Minibinder variants against the transcriptional repressor NrdR

The target is the bacterial transcriptional repressor NrdR.

Target sequence: MKCPFCGSMDTRVLDSRPTLDGTAIRRRRECSSCGKRFTTYERYEEAPVLVVKKDGRREKFDREKIKNGMIKACEKRPVTYEQIEEAVNRICLKLREEGSFEVETKRIGELVMEELKKLDQVAYVRLASVYRDFREVDQFLEIVKELKREKEGEEQ

Starting binder sequence: DDEEVGILAIGFAMLLNSGLDESAKKLIRIVIAEDADMFAKNMESFVKHILDNGASPEKTIKFLELVMEVTDNPDIVSAAEKQKKVAEEILANQ

Folding the sequences together gives this model.
């Protein structure tokens, strides 16, 4: 690792220990060129780093925005905050598995819609109507018919 | 049931908020054709869900007026008139 004081690449690890909470590895390092010691922390990399909006603008990934959007979609529905938190965690894990430093807003929306469909059909339709901007009765009725057929199949 | 009412109310709220009155009437006709008794008995729940999906009291009154435009069914008209009076009282107290 490059020394932060002199820029030499000749540095070594003296000691490595997990942090008290176990979420990182604390490393004590020494530069062979300048002799200075410094501490580094190794943590898992949270992915993604940036969200690419429709207009091409980039903003920092914020899991709380996803969570708050899901809370709003589930407003007055029989969905617990714990269920929403678990769904947000699954969305974050899928984005990390994709390994990109950038993710499109569209991809995040798709994952949110998949989770809502499992949680509550009304919340799903509520967000779908906003996201797709349904202006045609037939588009809306297609979703209603699909959900009705699924319910009838389960009772049979 | 409340899930089906809630889903249909999203469609009503969306069409009302977009000013698509003819499309809202089309959806009302379809719901009545499927189960007029369900529609009449659940009118209060429909209104509650429409409000919960961000429709104003004015848009809720519009929905009830459109219902009464598309049907003469006495149970539906009676339920719609009752709920329209409730919504007008809410509006007057704002």
């Amino acid at each position: 690792m490059k020394c932060p004081f002199c820029g030499s690449m000749d540095t070594r690890v003296l000691d490595s220990r997990p942090t008290l909470d176990g979420t990182a590895i604390r490393r004590r390092r020494e530069c062979s060129s300048c002799g200075k010691r410094f501490t580094t922390y190794e943590r898992y990399e949270e992915a993604p780093v940036l969200v690419v909006k429709k207009d091409g603008r980039r903003e920092k990934f914020d899991r709380e925005k996803i969570k708050n959007g899901m809370i709003k979609a589930c407003e007055k529905r029989p969905v617990t905050y714990e269920q929403i938190e678990e769904a947000v965690n699954r969305i974050c894990l899928k984005l990390r598995e994709e390994g990109s430093f950038e993710v499109e807003t569209k991809r995040i929306g798709e994952l949110v819609m998949e989770e809502l469909k499992k949680l509550d059909q009304v919340a799903y339709v509520r967000l779908a109507s906003v996201y797709r901007d349904f202006r045609e009765v037939d588009q809306f009725l297609e979703i209603v018919k699909e959900l009705k057929r699924e319910k009838e199949g389960e009772e049979q | 049931d409340d899930e089906e009412v809630g889903i249909l109310a999203i469609g009503f709220a969306m069409l009302l908020n977009s000013g698509l009155d003819e499309s809202a009437k089309k959806l009302i006709r379809i719901v009545i054709a499927e189960d007029a008794d369900m529609f009449a008995k659940n009118m209060e729940s429909f209104v509650k869900h429409i409000l919960d999906n961000g429709a104003s009291p004015e848009k809720t009154i519009k929905f009830l007026e459109l219902v009464m435009e598309v049907t003469d069914n006495p149970d539906i008209v009676s339920a719609a008139e009752k709920q329209k009076k409730v919504a007008e009282e809410i509006l007057a107290n704002q």

All structures and binding outcomes here are predicted, and none has been measured.

Round 1 makes the change I7K in the binder's first helix, and computed binding goes down. Neither version is placed reliably on the target, so there are no contacts to explain the drop. The starting design remains the running best.

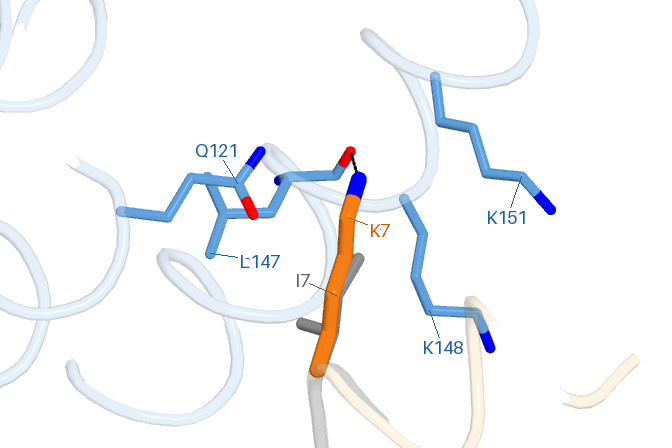
I7K with the old binder laid onto the new pose, showing the old side chain in gray, the new one in orange, and target Gln121, Leu147, Lys148 and Lys151 in blue. Only one of the repeated predictions is pictured each time, with dashes for its possible hydrogen bonds; the text goes by what most predictions agree on, which may be fewer bonds.

Round 2 tries M14H/L15F, also in helix 1. Computed binding goes up, making this the running best. The binder, previously without a dependable pose, now has one. Its His14 lies against target Ser129, Asp133 and Phe134 and hydrogen bonds to the Phe134 backbone, while its Phe15 rests on target Arg135, Glu136 and Val137. A polar ring and a hydrophobic ring plausibly anchor this target loop together, though their contributions cannot be separated.

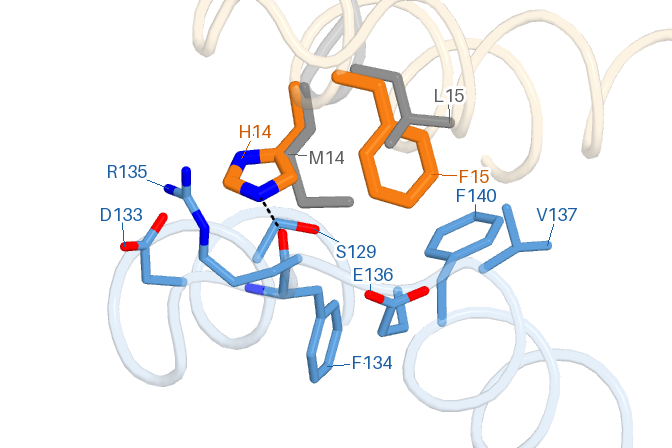
M14H/L15F with target Ser129, Asp133, Phe134, Arg135, Glu136, Val137 and Phe140.

With E3N/S18R in round 3, computed binding rises again, and both helix 1 changes are kept. Binder position 3 trades a salt bridge with target Lys151 for a hydrogen bond to target Arg77. Binder Ser18 only grazes target Asp133, whereas the longer, positive Arg18 forms a salt bridge with it. Binder Phe15 also picks up target Phe134. The new charge pair is a likely contributor, but it is not tested alone.

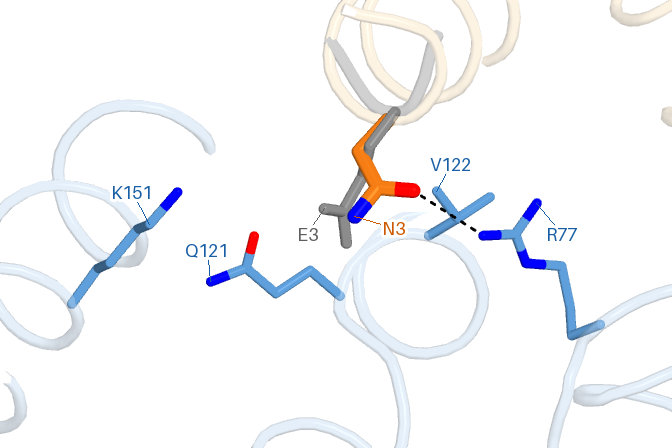
E3N with target Arg77, Gln121, Val122 and Lys151.

Round 4 introduces G11N/N53D, and computed binding falls sharply, so neither is kept. In the running best, binder Gly11 in helix 1 lightly touches target Phe140, and binder Asn53 in helix 3 hydrogen bonds to target Arg126. The variant has no reliable pose. Glycine may allow a close approach that a side chain would obstruct, although this round cannot tell the two changes apart.

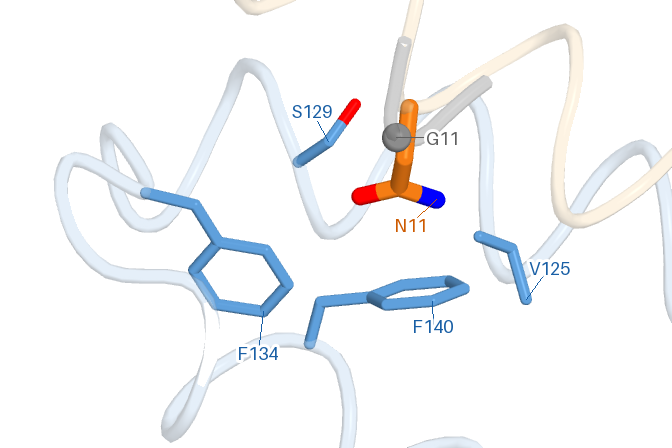
G11N with target Val125, Ser129, Phe134 and Phe140.

In round 5, L8A/L27H leaves computed binding about the same. Shortening binder Leu8 removes a marginal contact with target Phe140. In helix 2, binder His27 sits against target Val137 and Phe140 just as leucine does, suggesting that either side chain can cover this patch. The running best stands.

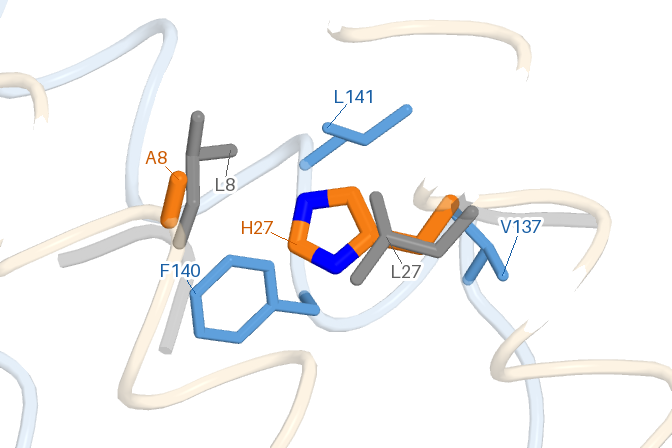
L8A/L27H with target Val137, Phe140 and Leu141.

Round 6 tests S23L/I30F in helix 2, and computed binding holds level. Binder position 23 exchanges a hydrogen bond to the target Arg135 backbone for packing against Arg135 and Val137. Binder Phe30 settles on target Leu141, which isoleucine only brushes. Elsewhere, binder Asp1 and Glu4 gain salt bridges to target Lys151 and Lys148, while binder His14 and Phe15 lose some loop contacts. Gains and losses may cancel, and the pair is not kept.

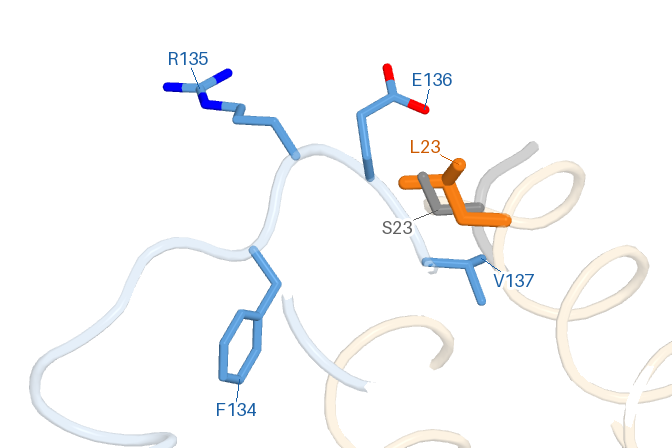
S23L with target Phe134, Arg135, Glu136 and Val137.

Round 7 places L20R in the loop after binder helix 1, with no real shift in computed binding. Like leucine, arginine lies against target Arg135, and it adds a salt bridge to target Asp133 and a hydrogen bond to the Phe134 backbone. However, it brings positive charge close to Arg135, and binder Ser23 loses its hydrogen bond. These costs may offset the additions, and the binder keeps Leu20.

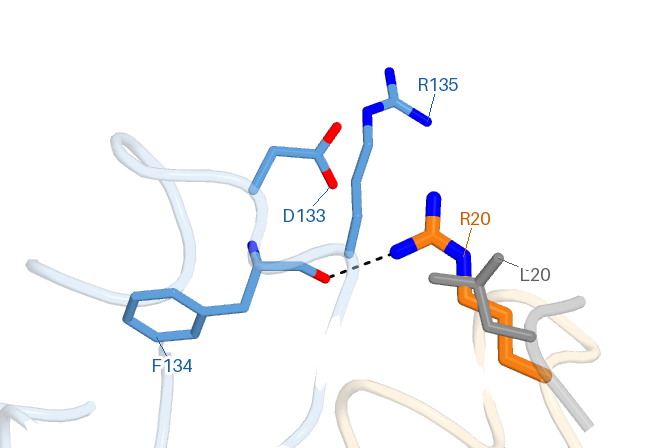
L20R with target Asp133, Phe134 and Arg135.

L8F/D52T follows in round 8, and computed binding is essentially unchanged. Binder Phe8 meets target Phe140 more fully than leucine does. In helix 3, binder Thr52 gives up the aspartate's salt bridge with target Lys76 and only skims Lys76 and Arg126. Better packing may compensate for the lost charge pair, or neither may matter much. Both changes are set aside.

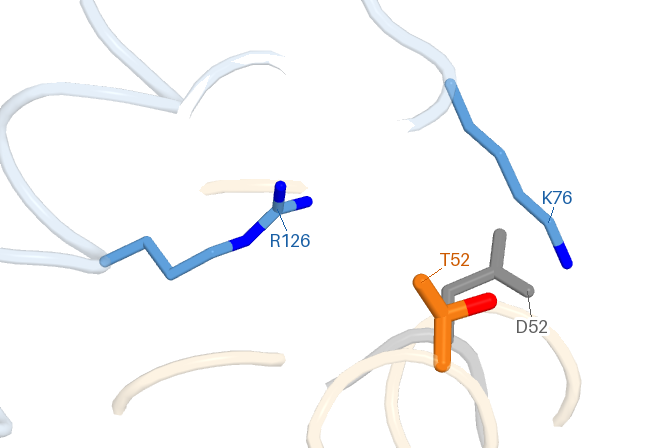
D52T with target Lys76 and Arg126.

Round 9 combines S23T/D52Q. Computed binding stays about where it is, and the running best is retained. Binder Thr23 leans on target Glu136 and Val137 in place of serine's hydrogen bond to the target backbone, and binder Gln52 hardly reaches target Lys76. Binder Phe15 and Ile30 gain packing on target Phe140 and Val137 respectively. Neither the hydrogen bond nor the Lys76 salt bridge appears essential.

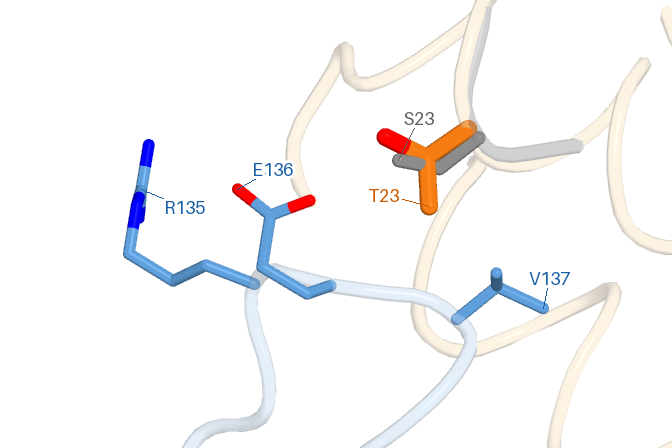
S23T with target Arg135, Glu136 and Val137.

In round 10, N3E/G11N sends computed binding steeply down and is discarded. No trustworthy pose remains to compare with the contacts of binder Asn3 on target Arg77 and binder Gly11 on target Phe140. The binder does dock with Glu3 in round 2, whereas both variants carrying Asn11 lose their pose. Crowding at position 11 is therefore the likelier cause.

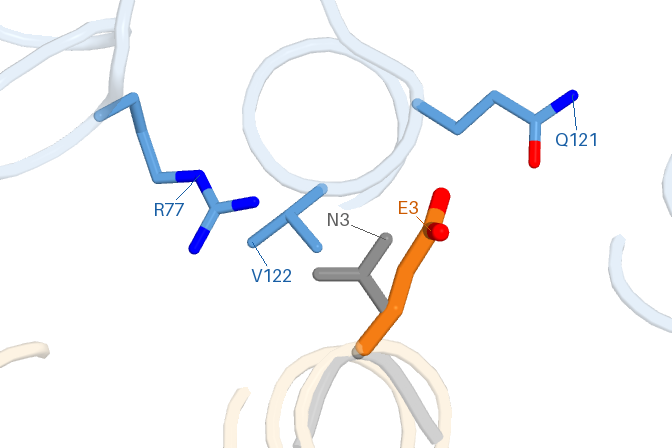
N3E with target Arg77, Gln121 and Val122.

Round 11 brings E4Y/S23K/N53S. Computed binding goes up, and all three enter the running best. Binder Tyr4 rests on target Val144, where glutamate has no lasting contact. Binder Lys23 replaces serine's hydrogen bond with a salt bridge to target Glu136, while binder Ser53 loses asparagine's hydrogen bond to target Arg126. Among other shifts, binder Phe15 gains target Phe140, and both it and binder Leu20 leave target Arg135. The new packing and charge pairing could each help, and no single change can take the credit.

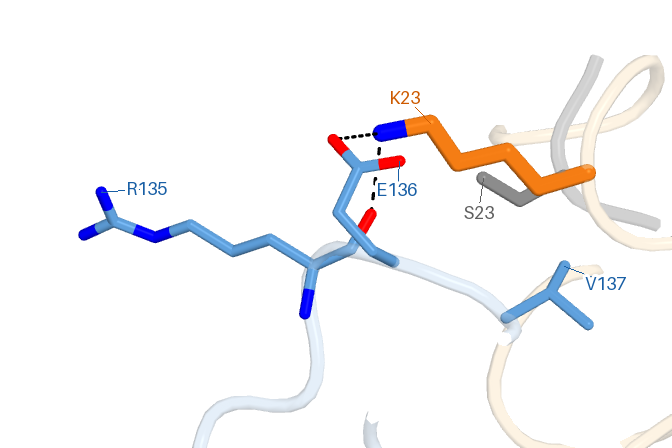
S23K with target Arg135, Glu136 and Val137.

Round 12 makes the single change I10E in helix 1, which raises computed binding and is carried forward. Binder Ile10 sits against target Val122, Val125 and Arg126. Glutamate preserves that packing and adds a salt bridge to Arg126. Its methylene groups probably serve the valines while its carboxylate meets the arginine. The gain comes even though binder Asn3 and Arg18 lose hydrogen bonds, and binder Leu20 returns to target Arg135.

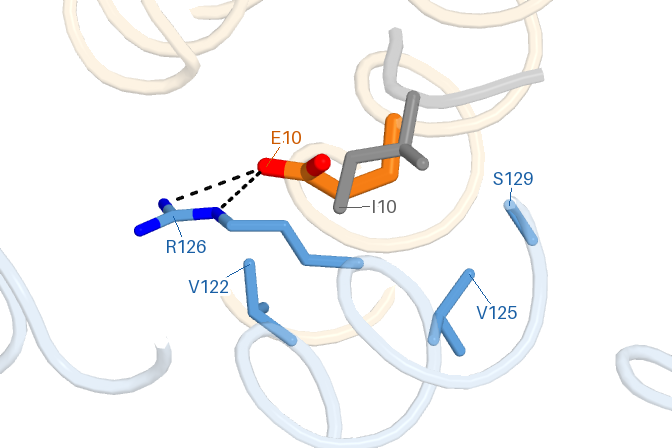
I10E with target Val122, Val125, Arg126 and Ser129.

With L8S/F15N/S53Q in round 13, computed binding drops a long way, and the running best stays. The variant cannot be placed with confidence. Beforehand, binder Leu8 and Ser53 make only glancing contacts, but binder Phe15 covers target Glu136, Val137 and Phe140. Replacing that ring with a small polar amide is the most plausible cause, although the other changes may contribute.

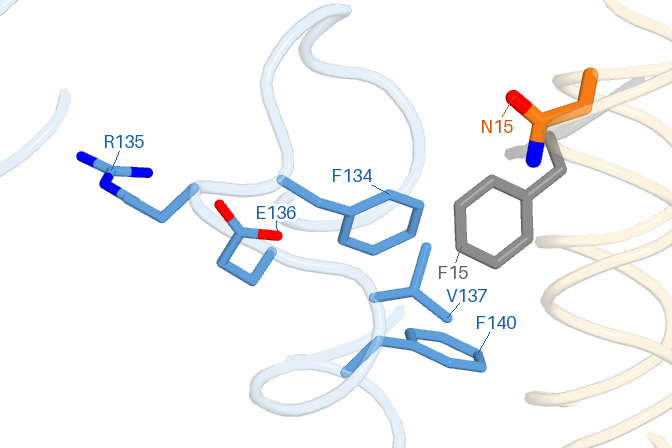
F15N with target Phe134, Arg135, Glu136, Val137 and Phe140.

Round 14 tries N3D, and computed binding hardly moves. Binder Asn3 is by now only loosely in touch with target Arg77, Gln121 and Val122, and aspartate forms a salt bridge to Arg77. A charge pair near the end of the helix may be too exposed to water to add much. The change is not adopted.

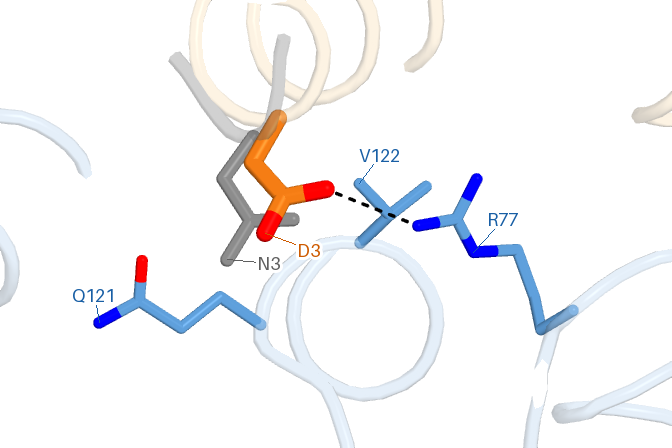
N3D with target Arg77, Gln121 and Val122.

Round 15 applies D52E/T60V, with computed binding again flat. Aspartate and glutamate at binder position 52 both lie against target Lys76, and binder position 60 in helix 4 has no persistent target contact in either form. The interface looks much the same, and neither change is kept.

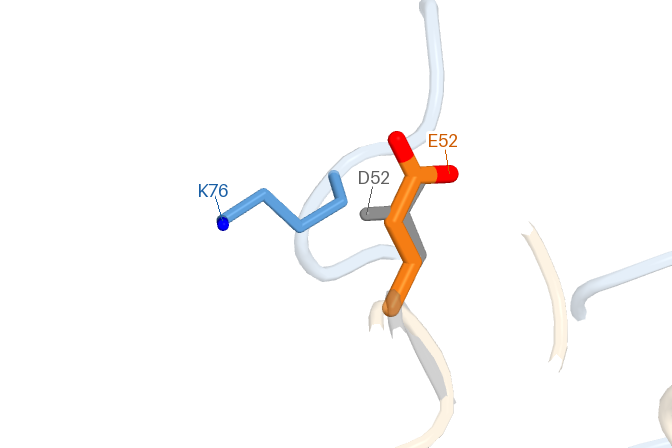
D52E with target Lys76.

The best design overall is the one from round 12, carrying E3N/E4Y/I10E/M14H/L15F/S18R/S23K/N53S. Its computed binding is far above that of the start, and its interface is predicted with confidence.

Final binder sequence: DDNYVGILAEGFAHFLNRGLDEKAKKLIRIVIAEDADMFAKNMESFVKHILDSGASPEKTIKFLELVMEVTDNPDIVSAAEKQKKVAEEILANQ

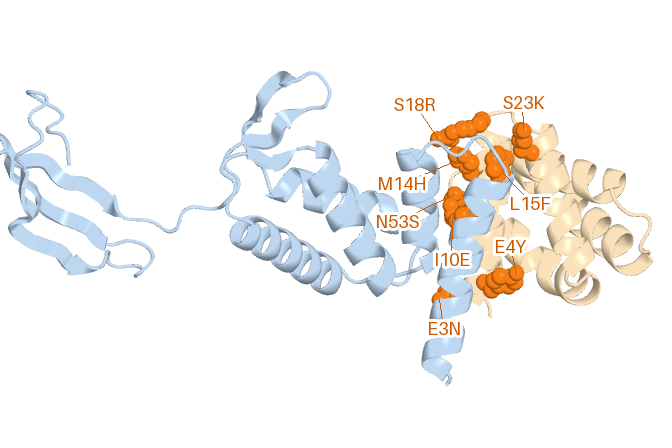
The whole final complex, with the target in pale blue, the binder in pale orange and the side chains that differ from the start as orange spheres.

Against NrdR, the predictions favor a hydrophobic center bordered by matching charges, carried mainly by binder helices 1 and 2. In the center, binder Ile7 meets target Gln121, Val122, Val125 and Leu147, while binder Phe15 and Leu27 cover target Val137 and Phe140. Binder His14 supplies a ring that can also hydrogen bond to the target Phe134 backbone. Around these, the favored binder has Glu10 for target Arg126, Arg18 for target Asp133, Lys23 for target Glu136 and Glu34 for target Lys148. Of those, only Glu10 has its benefit shown in isolation, and Glu34 is never varied.

The predictions disfavor lysine at binder position 7 and, judging from combined changes, asparagine in place of Gly11 or Phe15. They are largely indifferent to the substitutions tried at binder positions 20, 27, 30, 52 and 60. An extra salt bridge at the rim does not by itself raise computed binding, and the clearest predicted gain comes from one that is added while the packing beneath it is preserved.